A tyrosine on a loop, with acidic residues on either side of it in the chain, was the most distinctive feature of this binding site. It belonged to our target, a transcriptional regulator from an unclassified Candidatus Melainabacteria organism. All the structures and binding effects here were predicted by computation, and none was measured.

The target sequence: MKISSQEEYGLRCLLQVARLTSKGELASLEGIANAEHISSDYAAKLLTVLRQTNLVESVRGKNGGYKLTKLPETIYLDEVIRHLSGELFETESCQQFTGNDSKCVHISCCSIRSVWLSISQILFGILKKITLKDLMQKEDILTKYLKNDLSLAS

The starting nanobody: QVQLVESGGGLVQAGDSLRLACAASGIGDSEYRVGWFRQAPGKEREYIARILDDGSGQYYADSVKGRYTISRDNAKNTAYLQMNSLKPEDTANYYCAANVYDKSKRRYGFRQYWGQGTQVTVSS

Here is the predicted structure of the unmutated complex.
């Protein structure tokens, strides 16, 4: 399973906003786009999704931008990913990958679907252990935290 | 309407132990994720600990690791914070906060409910 561009850059945009908010600063649209090496239009799309979830708010004016509306320790990564991508493994996947037919030949009992559902459950089981605050740490600190403190399977 | 009520605060001496409780009402049989935070006078609110909805994971801030234990009793919709080896710097107003599973949307979302806080004062 791959992390989509929207999930990856949506999360990166959220992190930019969170880090600046922790310093008492606003994150400008252009600053976010430049820091993440994406277009301003794409960053605006991602920030619109994040605003609709009430995770960020915009502040108008000359020195306006975006700020985080909730404590990063209260923002769980499984919920962030769900809002950025929607449901990862729905029965609609079988309708999307039908080969030459209008419906997947395995729609009633699909071993491939069962594997994807199991992987999704494991993924979200890990993500629910992680908060936005955890992601704001340096990578080496986060890696030790994920392995040792969150009791992730070795 | 979801409500969280903290209890168990008080005045204790350094080295003492204290157990805080966070009772949740208005959640029915919904799952919820809960954490403890504190705010000392003149300081920003500090994360302390959190526990997963099924109790399978407990996580702590470095400042309290090894001294505090978070637990929950889902039959009573209550979370607990056992605080051992208390120090004067642990003096603060202690809050619990929760994200509650929304069955109609089949997700938690990001709304967080806060208790009113319970004061813990540790004298030297």
């Amino acid at each position: 399973m791959k992390i989509s561009s929207q999930e990856e850059y949506g999360l990166r945009c959220l992190l930019q906003v969170a880090r600046l908010t922790s310093k008492g600063e606003l994150a400008s649209l252009e600053g976010i786009a430049n820091a993440e090496h994406i277009s301003s239009d794409y960053a605006a799309k991602l920030l619109t999704v994040l605003r609709q979830t009430n995770l960020v708010e915009s502040v108008r004016g000359k020195n306006g931008g975006y700020k985080l509306t909730k404590l990063p320790e209260t923002i769980y990564l499984d919920e962030v990913i769900r809002h950025l991508s929607g449901e990862l493994f729905e029965t609609e996947s079988c309708q999307q990958f039908t080969g030459n037919d209008s419906k997947c030949v395995h729609i009633s009992c699909c071993s491939i679907r069962s594997v994807w559902l199991s992987i999704s459950q494991i993924l979200f089981g890990i993500l629910k252990k992680i908060t936005l605050k955890d992601l704001m740490q340096k990578e080496d600190i986060l890696t030790k935290y994920l392995k040792n403190d969150l009791s992730l399977a070795s | 309407q979801v409500q969280l009520v903290e209890s168990g605060g008080g005045l204790v001496q350094a080295g003492d132990s204290l157990r805080l409780a966070c009772a949740a009402s208005g959640i029915g049989d919904s799952e919820y994720r809960v954490g403890w935070f504190r705010q000392a006078p003149g300081k920003e609110r500090e994360y302390i600990a959190r526990i997963l909805d099924d109790g399978s994971g407990q996580y702590y801030a470095d400042s309290v690791k090894g001294r505090y234990t978070i637990s929950r009793d889902n039959a009573k919709n209550t979370a607990y914070l056992q605080m051992n080896s208390l120090k004067p710097e642990d003096t603060a107003n202690y809050y619990c906060a929760a994200n509650v599973y929304d069955k109609s949307k089949r997700r938690y979302g990001f709304r967080q409910y806060w208790g009113q806080g319970t004061q813990v004062t540790v004298s030297s």

Residues were numbered sequentially along each chain, without an antibody scheme, making that tyrosine Tyr76. The nanobody's Arg33 and Arg50 both lay against it, forming salt bridges with target Asp78 and Asp134, respectively. Framework aromatics covered target Leu71, Glu73 and Thr74, while CDR3 reached the surface around target Glu79.

## Candidate 1

With histidine in place of Tyr59, threonine in place of Arg107 and leucine in place of Gly109, the nanobody ranked higher. In CDR2, position 59 shifted from target Lys129 and Leu150 to Tyr145. In CDR3, Thr107 found no steady partner, and Leu109 traded a backbone hydrogen bond with target Glu79 for contact with Thr53. No mutation could be credited alone, and all three entered the parent sequence, our running best.

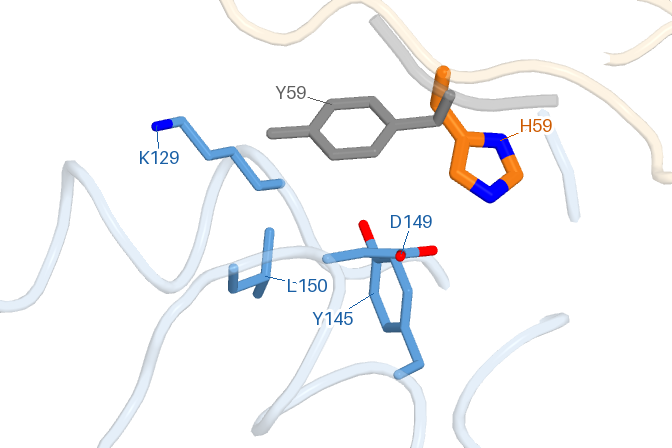
Histidine (orange) in place of Tyr59 (gray), with target Lys129, Tyr145, Asp149 and Leu150 in blue. Only one of the repeated predictions is pictured each time, with dashes for its possible hydrogen bonds; the text counts only contacts that most of the models share.

## Candidate 2

Glutamate in place of Arg50 and valine in place of His59, both in CDR2, ranked far lower. No reliable complex emerged. Arg50 had hydrogen-bonded to target Tyr145 and the Lys129 backbone, and a shorter, negative side chain probably could not do the same.

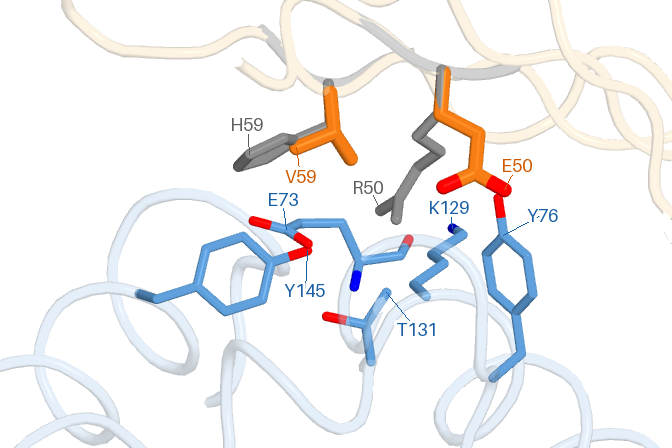
Glutamate in place of Arg50 and valine in place of His59, overlaid on the parent's pose near target Tyr76 and Tyr145.

## Candidate 3

Isoleucine in place of Arg50, histidine in place of Asn99 and glutamine in place of Leu109 proved far inferior by the score. The nanobody's placement became uncertain. Isoleucine could not supply arginine's hydrogen bonds, and the bond from CDR3's Asn99 to the target's Thr74 backbone may also have suffered.

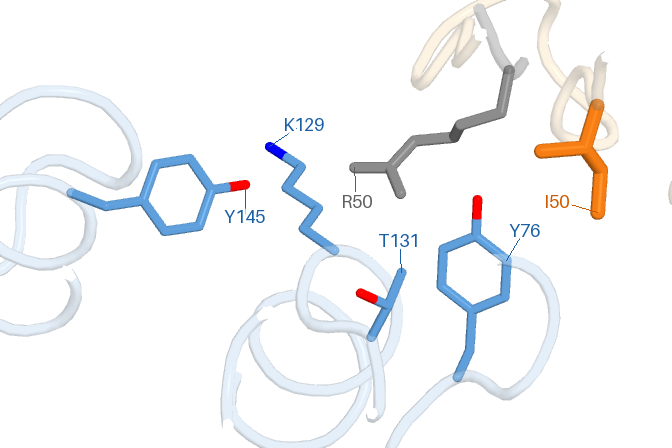
Isoleucine in place of Arg50, near target Tyr76, Lys129 and Tyr145.

## Candidate 4

Next came phenylalanine in place of Leu52 and isoleucine in place of Tyr108, and the candidate ranked lower. In CDR2, Phe52 kept leucine's partners, but nearby Arg50 lost its hydrogen bonds to target Lys129 and Tyr145, perhaps crowded by the ring. In CDR3, position 108 exchanged contact with target Arg82 for a backbone bond to His83.

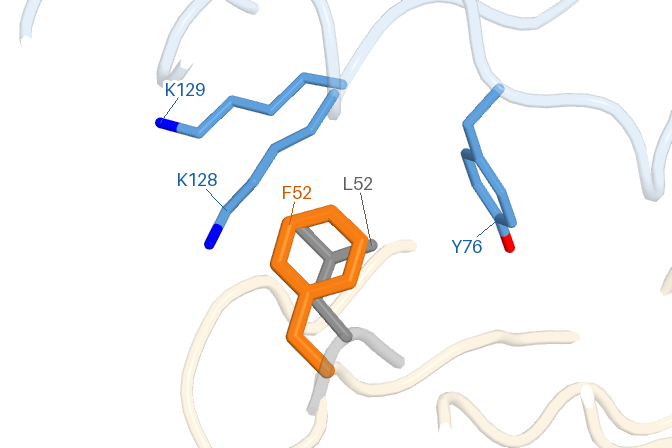
Phenylalanine in place of Leu52, beside target Tyr76, Lys128 and Lys129.

## Candidate 5

Glutamine in place of Arg33, with arginine in place of Tyr108, ranked much lower. The complex could not be modelled with confidence. Neutralizing this CDR1 position ruled out its salt bridges with target Asp78 and Glu79, and the new arginine may have been repelled by target Arg82.

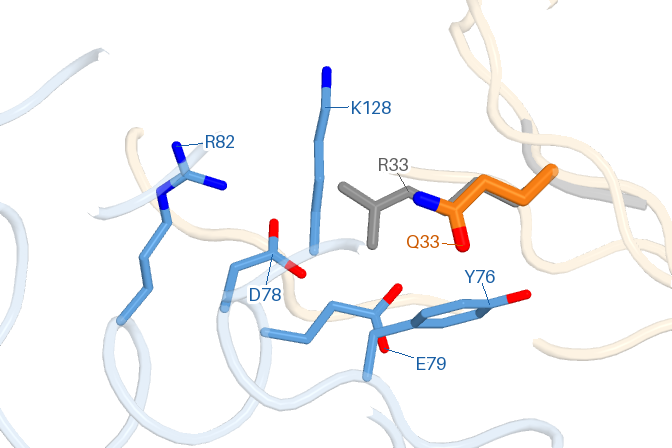
Glutamine in place of Arg33, overlaid on the parent's pose near target Tyr76, Asp78 and Glu79.

## Candidate 6

A candidate with glutamate in place of Asp54, tyrosine in place of Asn99 and isoleucine in place of Leu109 was far inferior by the score. Without a dependable structure, the cause stayed open. CDR2's Asp54 had paired with target Lys128, and glutamate preserved its charge. I suspected the tyrosine more, since it put a large ring where a small amide had met the target's backbone.

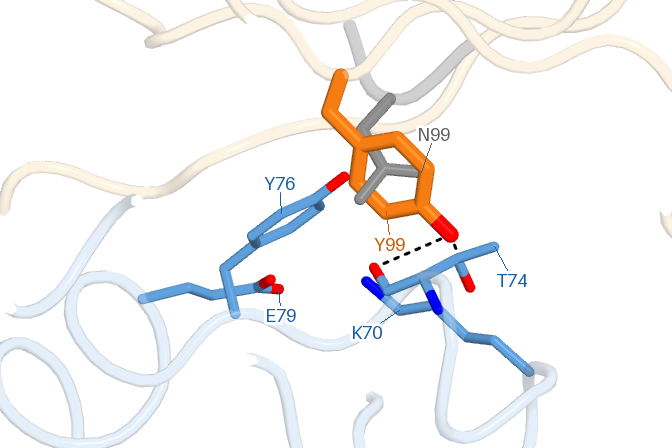
Tyrosine in place of Asn99, near target Thr74, Tyr76 and Glu79.

## Candidate 7

Tyrosine in place of Gly57 and glutamate in place of Phe110 proved superior by the score. Glycine in CDR2 had only grazed target Lys129, whereas tyrosine rested against Lys129 and Leu150 and hydrogen-bonded to Tyr145. A ring with a polar tip plausibly suited that mixed surface. In CDR3, Glu110 hardly met the target, but Leu109 now lay against target Leu55, Glu79 and His83. Binder Thr107 bonded to target Glu79, and binder Arg50 recovered a salt bridge with target Asp134 lost in candidate 1. Both mutations joined the parent sequence, their separate contributions unresolved.

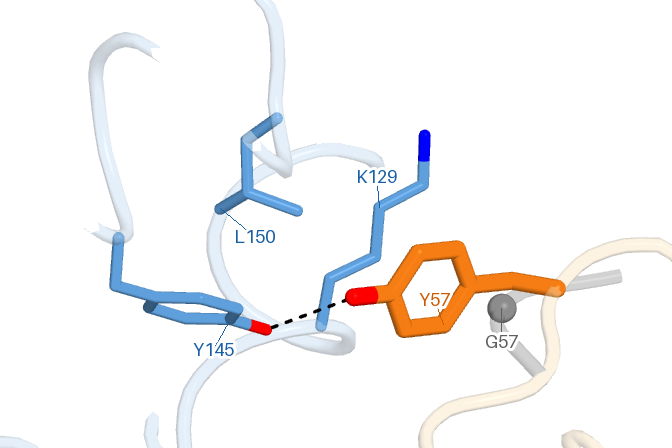
Tyrosine in place of Gly57, with target Lys129, Tyr145 and Leu150.

## Candidate 8

Glutamate in place of Tyr57, tyrosine in place of His59 and tyrosine in place of Glu110 ranked far lower than the new parent sequence. Glu57 formed a salt bridge with target Lys129, and Tyr110 met target Lys70 and Glu79. However, binder positions 50, 57 and 59 all lost their links to target Tyr145, which may have outweighed those gains.

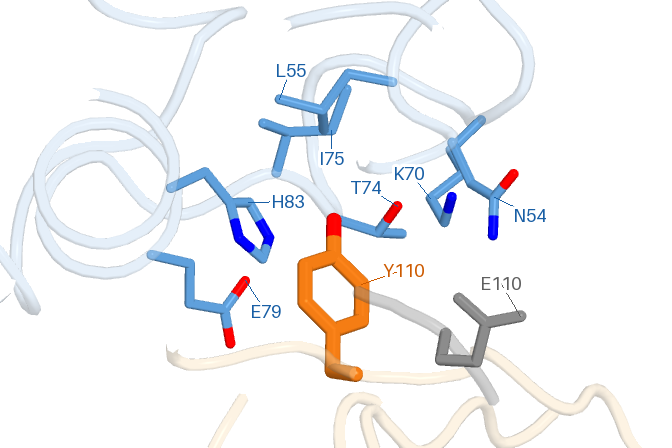
Tyrosine in place of Glu110, near target Asn54, Lys70 and Glu79.

## Candidate 9

With lysine in place of Arg50, tyrosine in place of Leu52 and glutamine in place of Asn99, the nanobody ranked much lower. No trustworthy arrangement was found. Lysine kept the charge but lacked arginine's flat, branched tip, which probably helped it reach several partners at once. The larger residues at 52 and 99 could also have contributed.

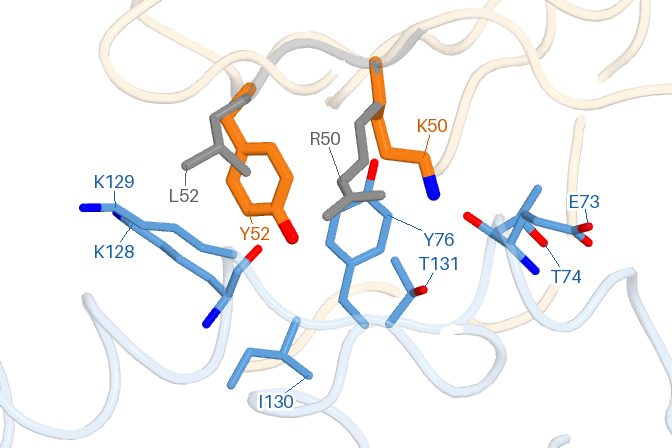
Lysine in place of Arg50 and tyrosine in place of Leu52, overlaid on the parent's pose near target Tyr76, Lys128 and Lys129.

## Candidate 10

Asparagine in place of Thr107, paired with leucine in place of Glu110, was inferior by the score. Leu110 gained contact with target Lys70, but binder positions 107 and 108 lost their hydrogen bonds to target Glu79, and Leu109 lost its backbone bond to target Asn54. The added packing apparently did not repay those losses.

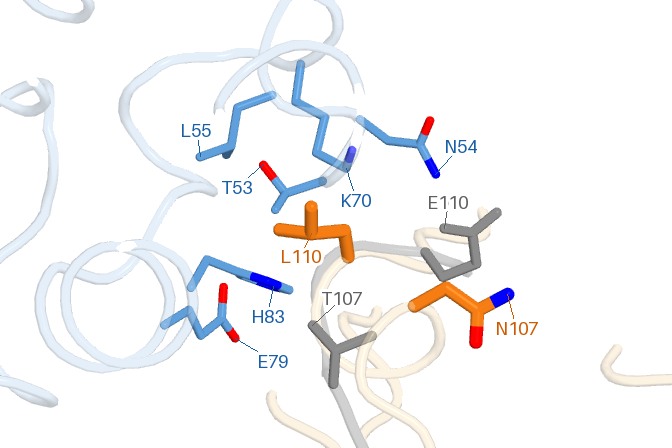
Leucine in place of Glu110 and asparagine in place of Thr107, near target Asn54, Lys70 and Glu79.

## Candidate 11

Lysine in place of Arg50 returned alongside tyrosine in place of Asn99, and the pair ranked far lower. The binding geometry was unresolved. Keeping Leu52 had not been enough, though with both hydrogen-bonding positions changed, neither could take the blame alone.

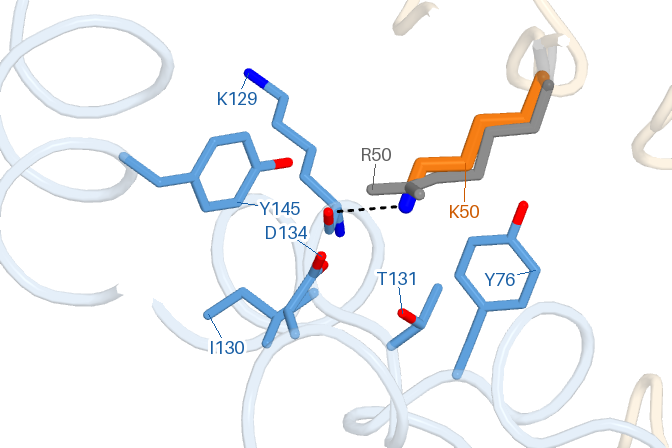
Lysine in place of Arg50, near target Tyr76, Asp134 and Tyr145.

## Candidate 12

Phenylalanine in place of Leu52, histidine in place of Leu109 and asparagine in place of Glu110 made a candidate far inferior by the score. Phe52 lost touch with target Tyr76, and His109 held no steady contact, although Asn110 reached target Gln52, Thr53 and Lys70. The more polar histidine may have been a poor match for the patch around target Leu55.

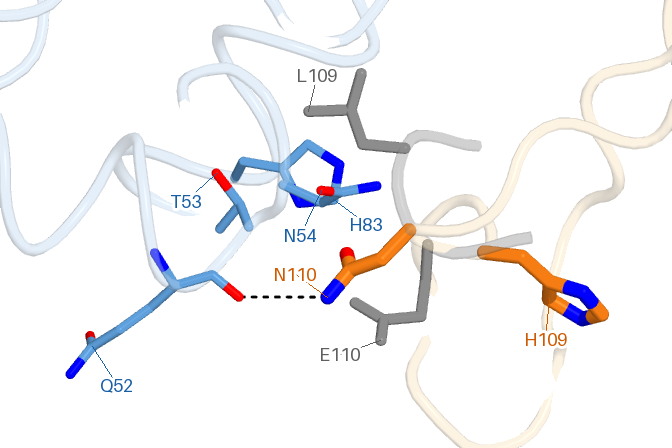
Histidine in place of Leu109 and asparagine in place of Glu110, near target Gln52 and Thr53, with the parent overlaid on the new pose.

## Candidate 13

Lysine in place of Arg33 and threonine in place of Arg50 ranked much lower. The prediction gave no convincing complex. Both arginines that had lain against target Tyr76 were gone, and threonine, short and neutral, could not form the salt bridge with target Asp134.

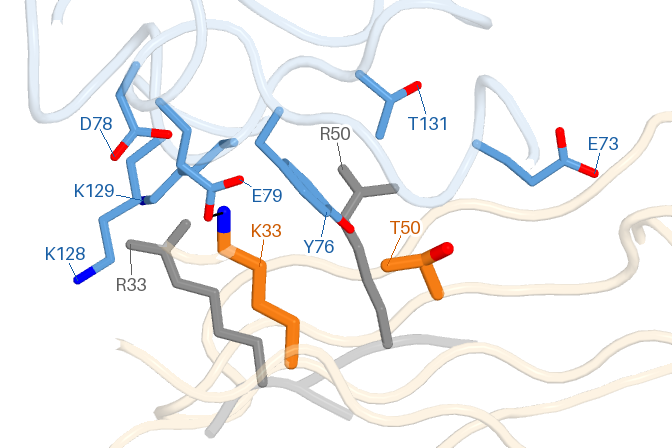
Threonine in place of Arg50 and lysine in place of Arg33, near target Tyr76 and Asp78.

## Candidate 14

Given leucine in place of His59 and tyrosine in place of Leu109, the nanobody was far inferior by the score. Leu59 still touched target Tyr145. Tyr109, however, moved to target Thr53, giving up leucine's packing and its backbone bonds to target Asn54 and Lys70. That suggested the larger side chain had displaced the loop.

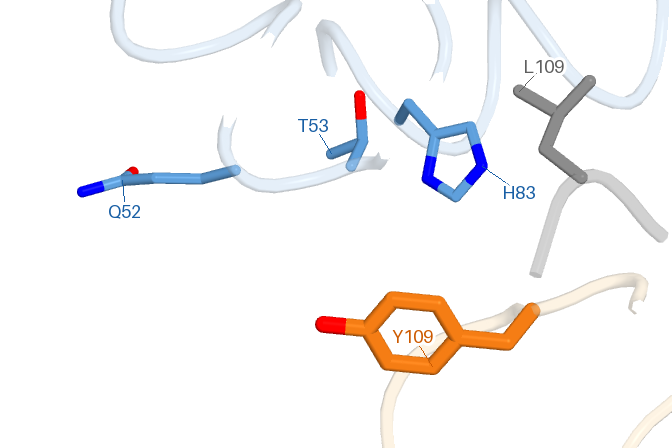
Tyrosine in place of Leu109, near target Gln52, Thr53 and His83, with the parent overlaid on the new pose.

## Candidate 15

Serine in place of Tyr57 and phenylalanine in place of Leu109 ranked far lower. Ser57 kept contact with target Lys129 but no longer reached Leu150 or Tyr145. Phe109 extended its packing to target Ile75 and Val80 while losing the backbone bond to Asn54. The missing tyrosine seemed a likely cause, though it was not tested alone.

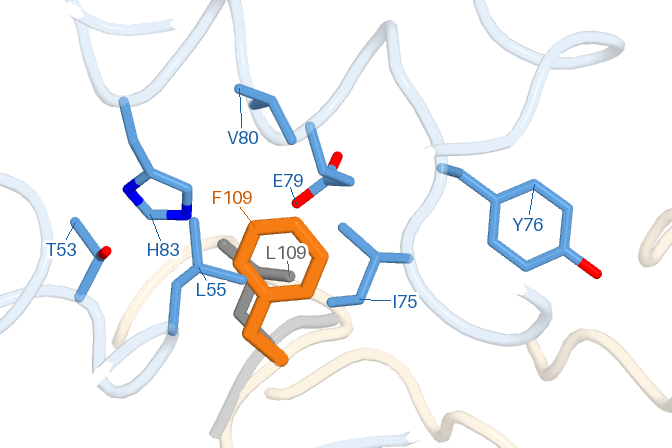
Phenylalanine in place of Leu109, among target Leu55, Ile75, Val80 and His83.

## What the predictions favored

Candidate 7 was the best overall and ranked far higher than the start, with a confidently predicted interface. Its new residues were Tyr57, His59, Thr107, Leu109 and Glu110.

Its sequence: QVQLVESGGGLVQAGDSLRLACAASGIGDSEYRVGWFRQAPGKEREYIARILDDGSYQHYADSVKGRYTISRDNAKNTAYLQMNSLKPEDTANYYCAANVYDKSKRTYLERQYWGQGTQVTVSS

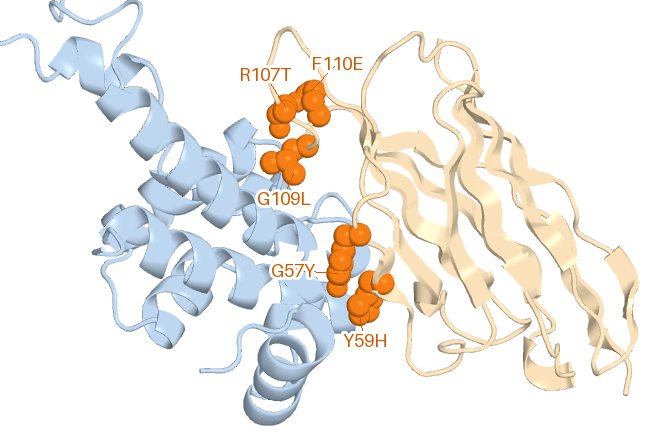
The final complex, with the target pale blue, the nanobody pale orange and its changed side chains as orange spheres.

So what did this target want? The predictions favored arginines at binder positions 33 and 50, each lying against target Tyr76 and pairing with an aspartate. They favored tyrosine at 57 and histidine at 59 beside target Tyr145, with leucine at 52. In CDR3, they favored small hydrogen-bonding residues at 99 and 107, and leucine at 109 against the target's Leu55 patch. Glutamate was retained at 110, although its own contacts did not explain why. The framework's Phe37, Tyr47 and Trp114 supplied aromatic packing but were never varied.

The mutations to avoid, by these predictions, were replacing either arginine, even with lysine, enlarging positions 52 or 99, removing the ring at 57 and adding one at 109. Each was tried only in combination, so those warnings remained inferences. Across the candidates, extra packing or a new salt bridge seldom appeared to compensate for disturbing the hydrogen bonds around target Tyr145 and Glu79.